The target was the WYL domain-containing protein from Martelella.

Target sequence: MTTFFQTMRLLWIDAAVQSEQALLRRADICQTFDISISQAALDLRQFQTAFPGRLEYDRSAKGYRAAAQSMPSFPECEPATIRTSTASIAIAKKRLDRAKGGAA

Starting binder: DDEEDEEFAEEIKKMAKQIFKLITRFIRRMIEAAIKYDDKESDEDKRKILKRTIKIPMKEFKEFMRFMKELEKEDD

Folding the sequences together gives this model.
């Protein structure tokens, strides 16, 4: 039941945890995609359902890290490129949606 | 301003095409990872799950095409 834009956010999450010592918080997802904390929590739950064992929650840092020995879905792609592209597409979608609402 | 908006839209179109290709593969990888992690499923059940995954890309494709069409409308 995942839409293109929901799947795009999951792809961003996969890329976001790829860098060394990366810590992913729900707030990072909210800030990037301008979505609620509840939606960011659902995105993380959906990601963990799709990729069991890929994320670990760090209670001390209050965020998610890539689990030891986990591998990214696209090791041939630069994580920064995926993160930037998905975030930019989300911004464009928001602008298009706002323009449609304003025009109506 | 208008030239910057036009360049932004063109760059987004390129990014969206690239990301859509990854999305299709990403959905497949999600199903493959879930099947591998849950080793209780029979081969027939795994095959049924894969068939549902193939159908999911069509819905994603329709949403992608709608987004691309909206981008062109903004350019005009």
């Amino acid at each position: 039941m995942t839409t293109f834009f929901q799947t795009m956010r999951l792809l961003w999450i996969d890329a976001a945890v790829q860098s060394e010592q990366a810590l992913l918080r729900r707030a990072d997802i909210c800030q990037t995609f301008d979505i609620s904390i509840s939606q960011a929590a659902l995105d993380l739950r959906q990601f963990q359902t799709a990729f069991p064992g890929r994320l670990e929650y760090d209670r001390s840092a209050k965020g998610y890290r890539a689990a030891a020995q986990s591998m990214p879905s696209f090791p041939e792609c630069e994580p920064a490129t995926i993160r930037t592209s998905t975030a930019s597409i989300a911004i464009a979608k928001k602008r298009l949606d706002r323009a449609k609402g304003g025009a109506a | 301003d208008d030239e910057e908006d036009e360049e932004f839209a063109e760059e987004i179109k390129k990014m969206a095409k690239q990301i859509f290709k990854l999305i299709t593969r990403f959905i497949r990888r999600m199903i493959e990872a879930a099947i591998k992690y849950d080793d209780k499923e029979s081969d027939e059940d795994k095959r049924k799950i894969l068939k549902r995954t193939i159908k999911i890309p069509m819905k994603e494709f329709k949403e992608f095409m709608r987004f691309m069409k909206e981008l062109e409308k903004e350019d005009d």

All structures and outcomes described here were predicted by a model, and none was checked by experiment.

Trial 1 made the substitutions I12L/F26L in the binder's first helix. I12 had rested on target S88 and A92, and F26 on target T7, L10, L11, D14, F51, S73 and F74. The variant ranked worse than the starting design. It could not be placed reliably on the target. Disturbing the broad F26 contact was a plausible cause, though I12L may have contributed.

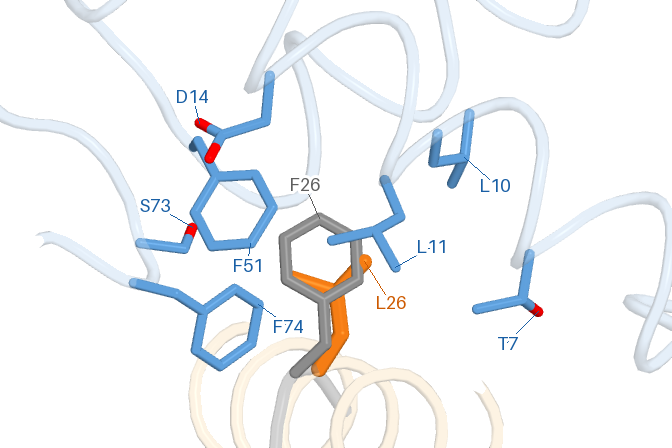
F26L with target T7, L10, L11, F51 and F74, showing the old side chain in gray, the new in orange and target residues in blue. These views use one predicted model apiece and draw its polar contacts as dashes; the discussion ignores those that don't recur across predictions.

Trial 2, A16I, enlarged a first-helix alanine that lay against target I89. Computed binding went down. No dependable binding mode emerged, suggesting that a branched side chain crowded this spot.

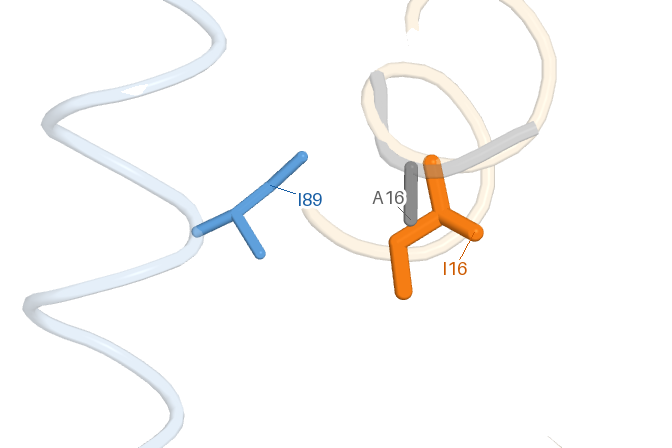
A16I beside target I89.

Trial 3 was A33R/E60D. Binder A33 had touched target F51, while E60, on the second helix, contacted target T3 and F4 and hydrogen-bonded to T7 and the F4 backbone. The pair scored about level with the start and was not kept. R33 still met target F51 but sat near the positively charged target R54, and D60 touched target F5. Neighboring contacts were rearranged, so gains and losses may have cancelled.

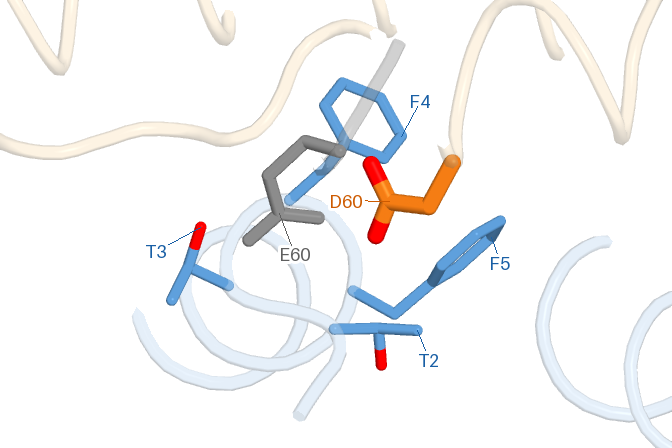
E60D near target T2, T3, F4 and F5, with the old binder overlaid on the new pose.

In trial 4, R29N/E70D replaced an arginine that lay on target S73 and F74, hydrogen-bonding to the S73 backbone, and a glutamate that touched target L96 and paired with K100. The ranking hardly moved, and the starting design remained the current lead. N29 met target F51 instead, while D70 kept the salt bridge and no longer sat close to target D97. Less repulsion might have offset the lost hydrogen bond.

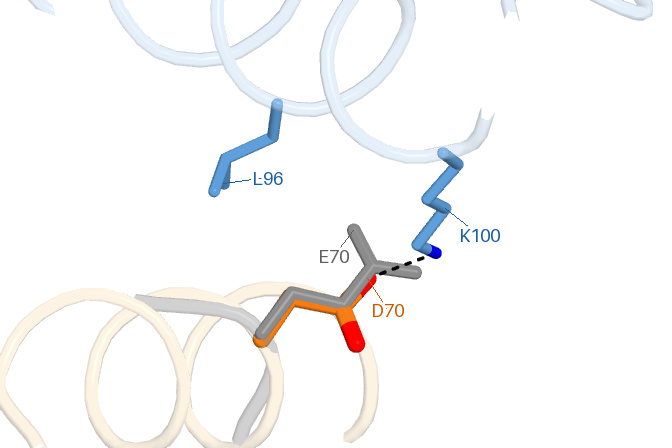
E70D with target L96 and K100.

Trial 5, A16L/Y37V, changed the alanine facing target I89 and a loop tyrosine on target P52. It came out behind in the prediction. L16 still touched target I89, but V37 made no lasting contact and binder I19 lost target L11. The larger leucine may have nudged the helix away, although the two effects could not be separated.

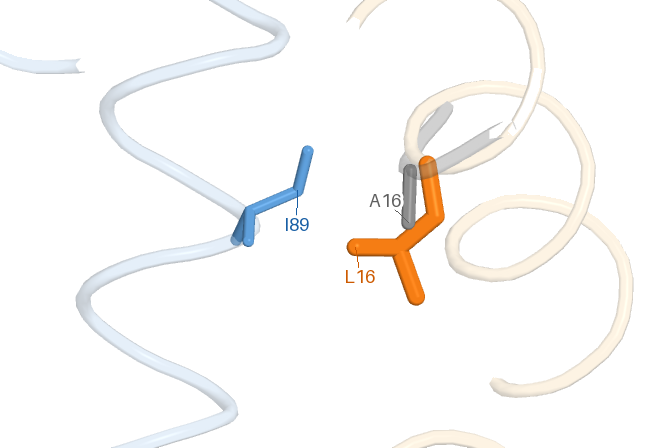
A16L against target I89.

Trial 6 was I27L/E63F. Binder I27 had only grazed target T7, and E63 had contacted target T3 and hydrogen-bonded to the F4 backbone. This variant scored below the current lead. L27 settled on target T7, but F63 found no steady partner, and binder I19 and L22 both lost target L11. Those losses, with the missing hydrogen bond, probably outweighed the gain.

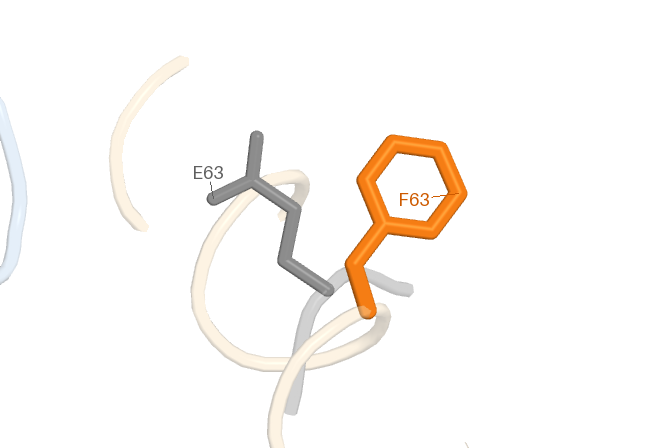
E63F with the old binder overlaid on the new pose and no target residue near enough to draw.

Trial 7, M30F, replaced a first-helix methionine lying on target A50 and F51. Computed binding went down. F30 kept only A50, and binder I23, F26 and R29 lost contact with target L11, D14 and F74, respectively. A rigid ring seemed to fit less well than a flexible chain, unsettling its neighbors.

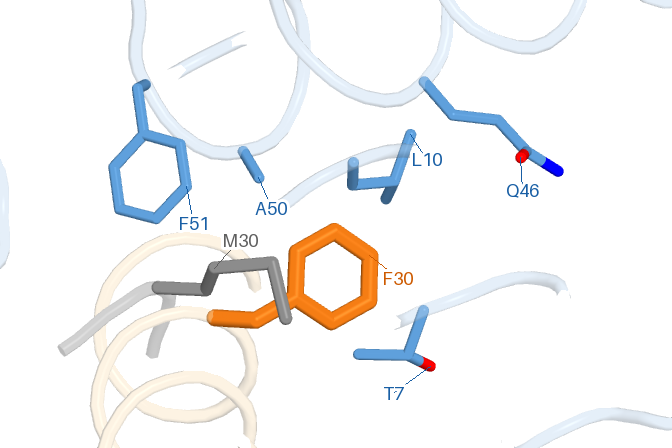
M30F among target T7, L10, Q46, A50 and F51.

Trial 8, F67L, shrank a second-helix residue that had spanned target F5, I89, A92, K93 and L96. It ranked better and became the current lead. L67 touched only target L96, while binder P57 gained target T2, T3 and F4, and some other contacts disappeared. The smaller side chain may have let the second helix settle more favorably against the target's N-terminal end.

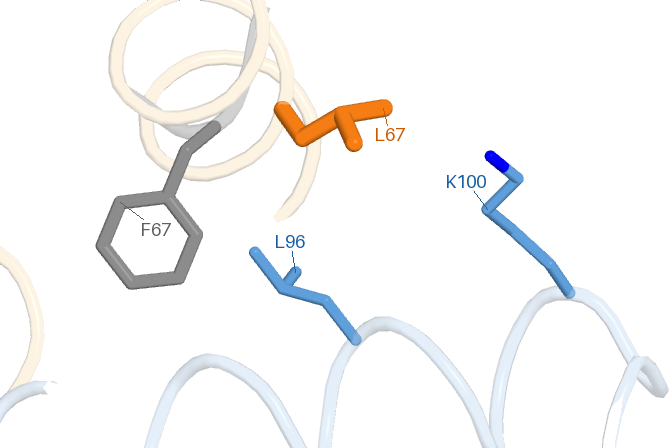
F67L near target L96 and K100, with the old binder overlaid on the new pose.

Trial 9 added M15H to the F67L design, where the methionine had covered target S85, S88 and I89. Computed binding went down sharply. H15 kept those partners and hydrogen-bonded to S85, but binder A16, I19 and F20 lost target I89, L11 and F4, respectively. A new polar bond was apparently poor compensation for nonpolar packing.

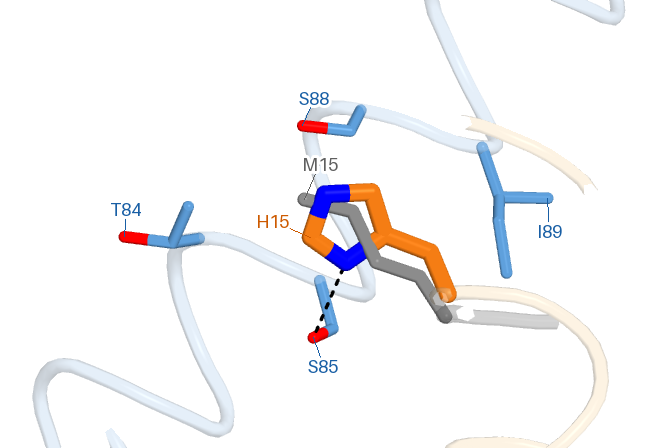
M15H with target T84, S85, S88 and I89.

Trial 10 was L22Y/F26I. Binder L22 had nestled among target L11, F74, C77 and I82, a helical turn from F26, which shared target L11 and F74. The pair ranked far worse than the current lead. The model found no convincing complex, perhaps because tyrosine was too bulky and polar for its pocket, or isoleucine too short for its own.

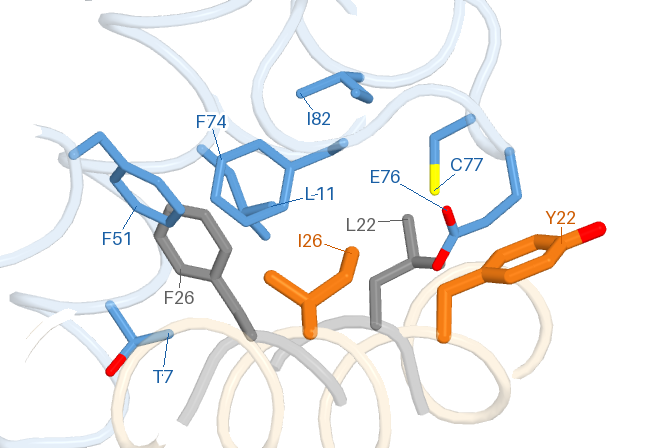
L22Y and F26I amid target L11, F51, F74, C77 and I82.

Trial 11, I19R/T53I, altered an isoleucine surrounded by target M8, L11, S85, T86 and I89, plus a second-helix threonine on target T2. It came out far behind in the prediction. The binder's placement became uncertain. Burying a charge in the largely nonpolar site around position 19 was the likelier cause, though neither substitution was tried alone.

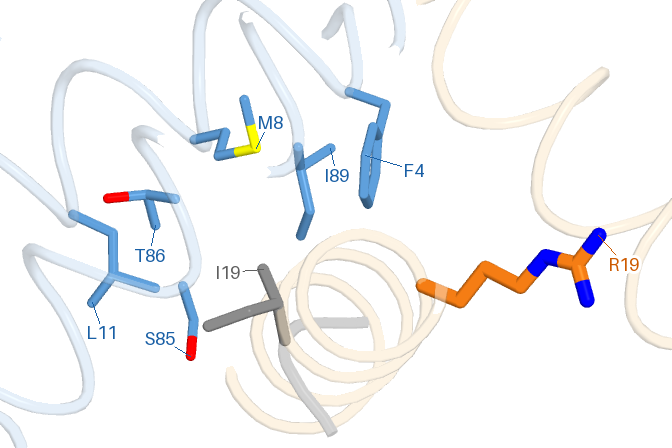
I19R among target M8, L11, S85, T86 and I89, with the variant overlaid on the earlier pose.

In trial 12, F61L removed a second-helix ring that lay against target F4. The variant scored far below the current lead. L61 still reached F4, but binder P57 lost target T2 and T3, and binder A16 lost target I89. The aromatic pairing may have helped hold both helices in position.

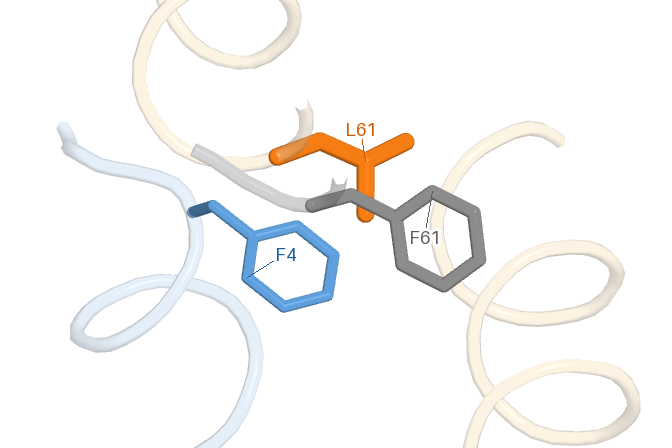
F61L next to target F4.

Trial 13, R29K, exchanged the arginine that touched target F74 and hydrogen-bonded to the S73 backbone. Computed binding went up, making F67L/R29K the current lead. K29 lay along target S73 and F74 without that bond, and binder P57 lost target T2. The contacts did not readily explain the gain.

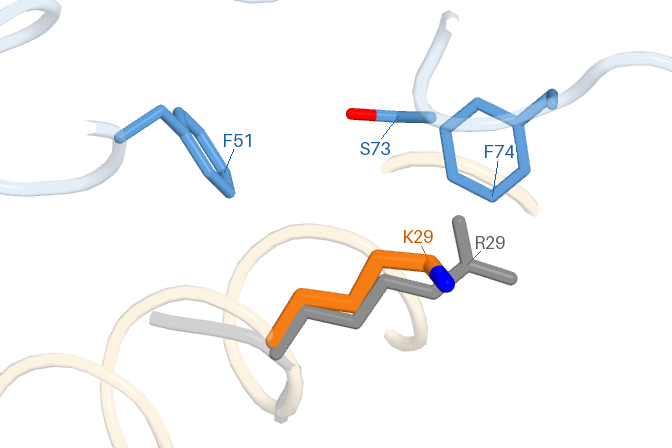
R29K with target F51, S73 and F74.

Trial 14 was I12R/R25K. Binder I12 had rested on target S88 and A92, while R25 touched target F74 and formed a salt bridge with E76. The result ranked far worse. No reliable arrangement was found. Arginine may have suited the small, uncharged surface at position 12 poorly, or lysine may have weakened the contacts at 25.

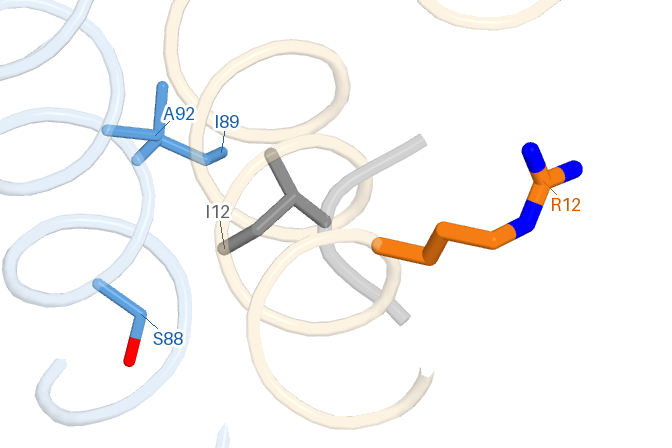
I12R near target S88, I89 and A92, with the variant overlaid on the earlier pose.

Trial 15, A16W, put tryptophan in place of the alanine against target I89. Computed binding went down steeply. The binder had no well-defined position, which, together with the isoleucine and leucine variants, suggested little spare room here.

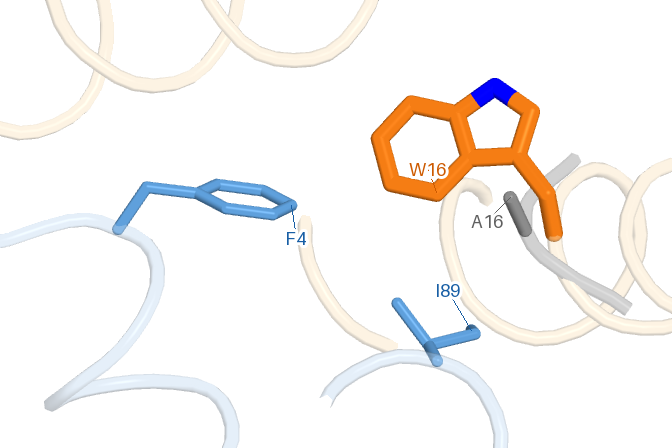
A16W with target F4 and I89.

Trial 16 was F26M/E63D. Binder F26 had contacted target T7, L10, L11, D14, F51, S73 and F74, whereas E63 by then had no stable partner. The pair came out ahead in the prediction, and both substitutions joined the current lead. M26 gave up target D14 and S73 but retained the rest, binder M30 gained target L10, and binder I27 and T53 gained target T2. D63 stayed unengaged. Unbranched methionine may have adapted to this site better than leucine or isoleucine, but its effect was not isolated.

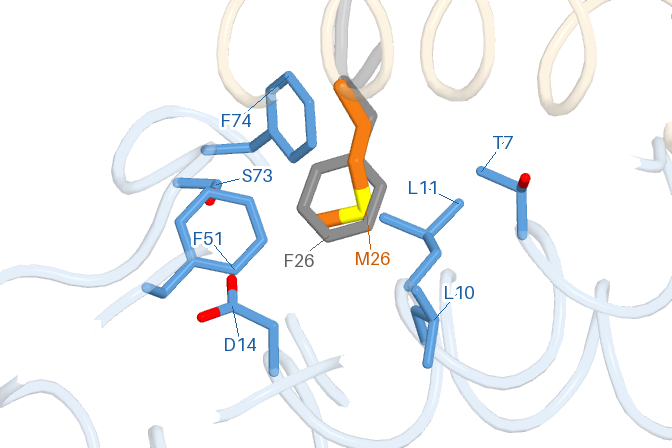
F26M among target T7, L10, L11, D14, F51, S73 and F74.

Trial 17, M15H/L22F, changed the methionine on target S85, S88 and I89 and the leucine among target L11, F74, C77 and I82. It scored below the current lead. H15 again hydrogen-bonded to target S85, F22 lost target I82, and binder L71 lost target L96. Either substitution could have impaired the packing.

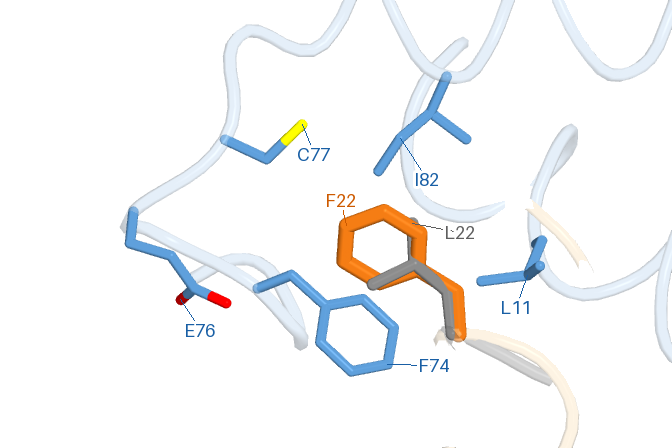
L22F with target L11, F74, E76, C77 and I82.

Trial 18 made L22F alone, in that same pocket of target L11, F74, C77 and I82. It ranked far worse than the current lead. No trustworthy complex was predicted, so a ring probably overfilled the site, in keeping with the tyrosine variant. Why the drop was milder alongside M15H remained unclear.

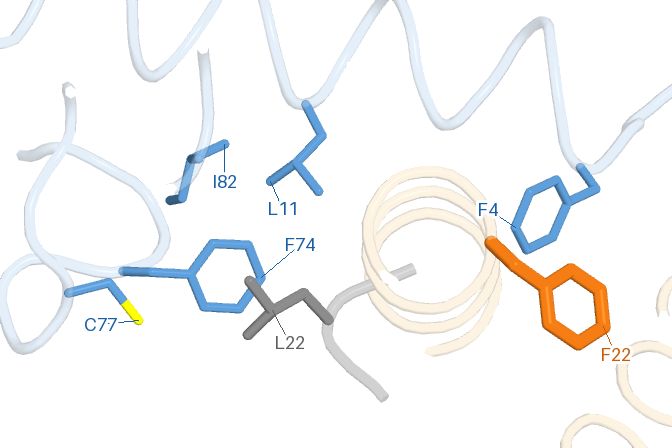
L22F near target L11, F74, C77 and I82, with the variant overlaid on the earlier pose.

The best design overall came from trial 16 and carried F26M/R29K/E63D/F67L. It ranked far better than the start, and its interface was modelled with confidence.

Final binder: DDEEDEEFAEEIKKMAKQIFKLITRMIRKMIEAAIKYDDKESDEDKRKILKRTIKIPMKEFKDFMRLMKELEKEDD

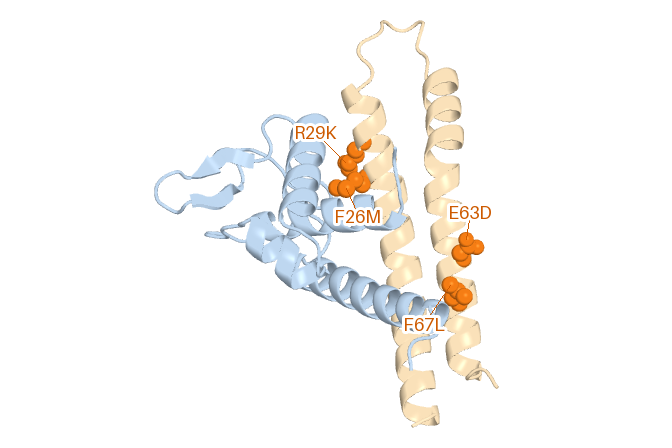
The final complex, with the target in pale blue, the binder in pale orange and the changed side chains as orange spheres.

Against this target, the predictions favored a first helix with a closely fitted, mostly aliphatic face. Binder I12, M15 and a small A16 lay along target S85 to A92, I19 sat among target M8, L11 and I89, and L22 filled the pocket by target F74, C77 and I82. Flexible methionines at binder 26 and 30 covered target L10 and F51. Charges suited the edges, where binder D5 and R25 paired with target R95 and E76, and lysine was preferred at 29.

On the second helix, the predictions favored an aromatic F61 on target F4, supported by binder P57 and E60, and leucine over phenylalanine at 67, against target L96. In the final model, binder F64 covered the patch that F67 had first held. The clearest things to avoid were bulk at binder 16, rings at 22 or 30, histidine at 15 and loss of the ring at 61. Arginine at 12 or 19 also looked unfavorable, though each was tried only alongside another substitution.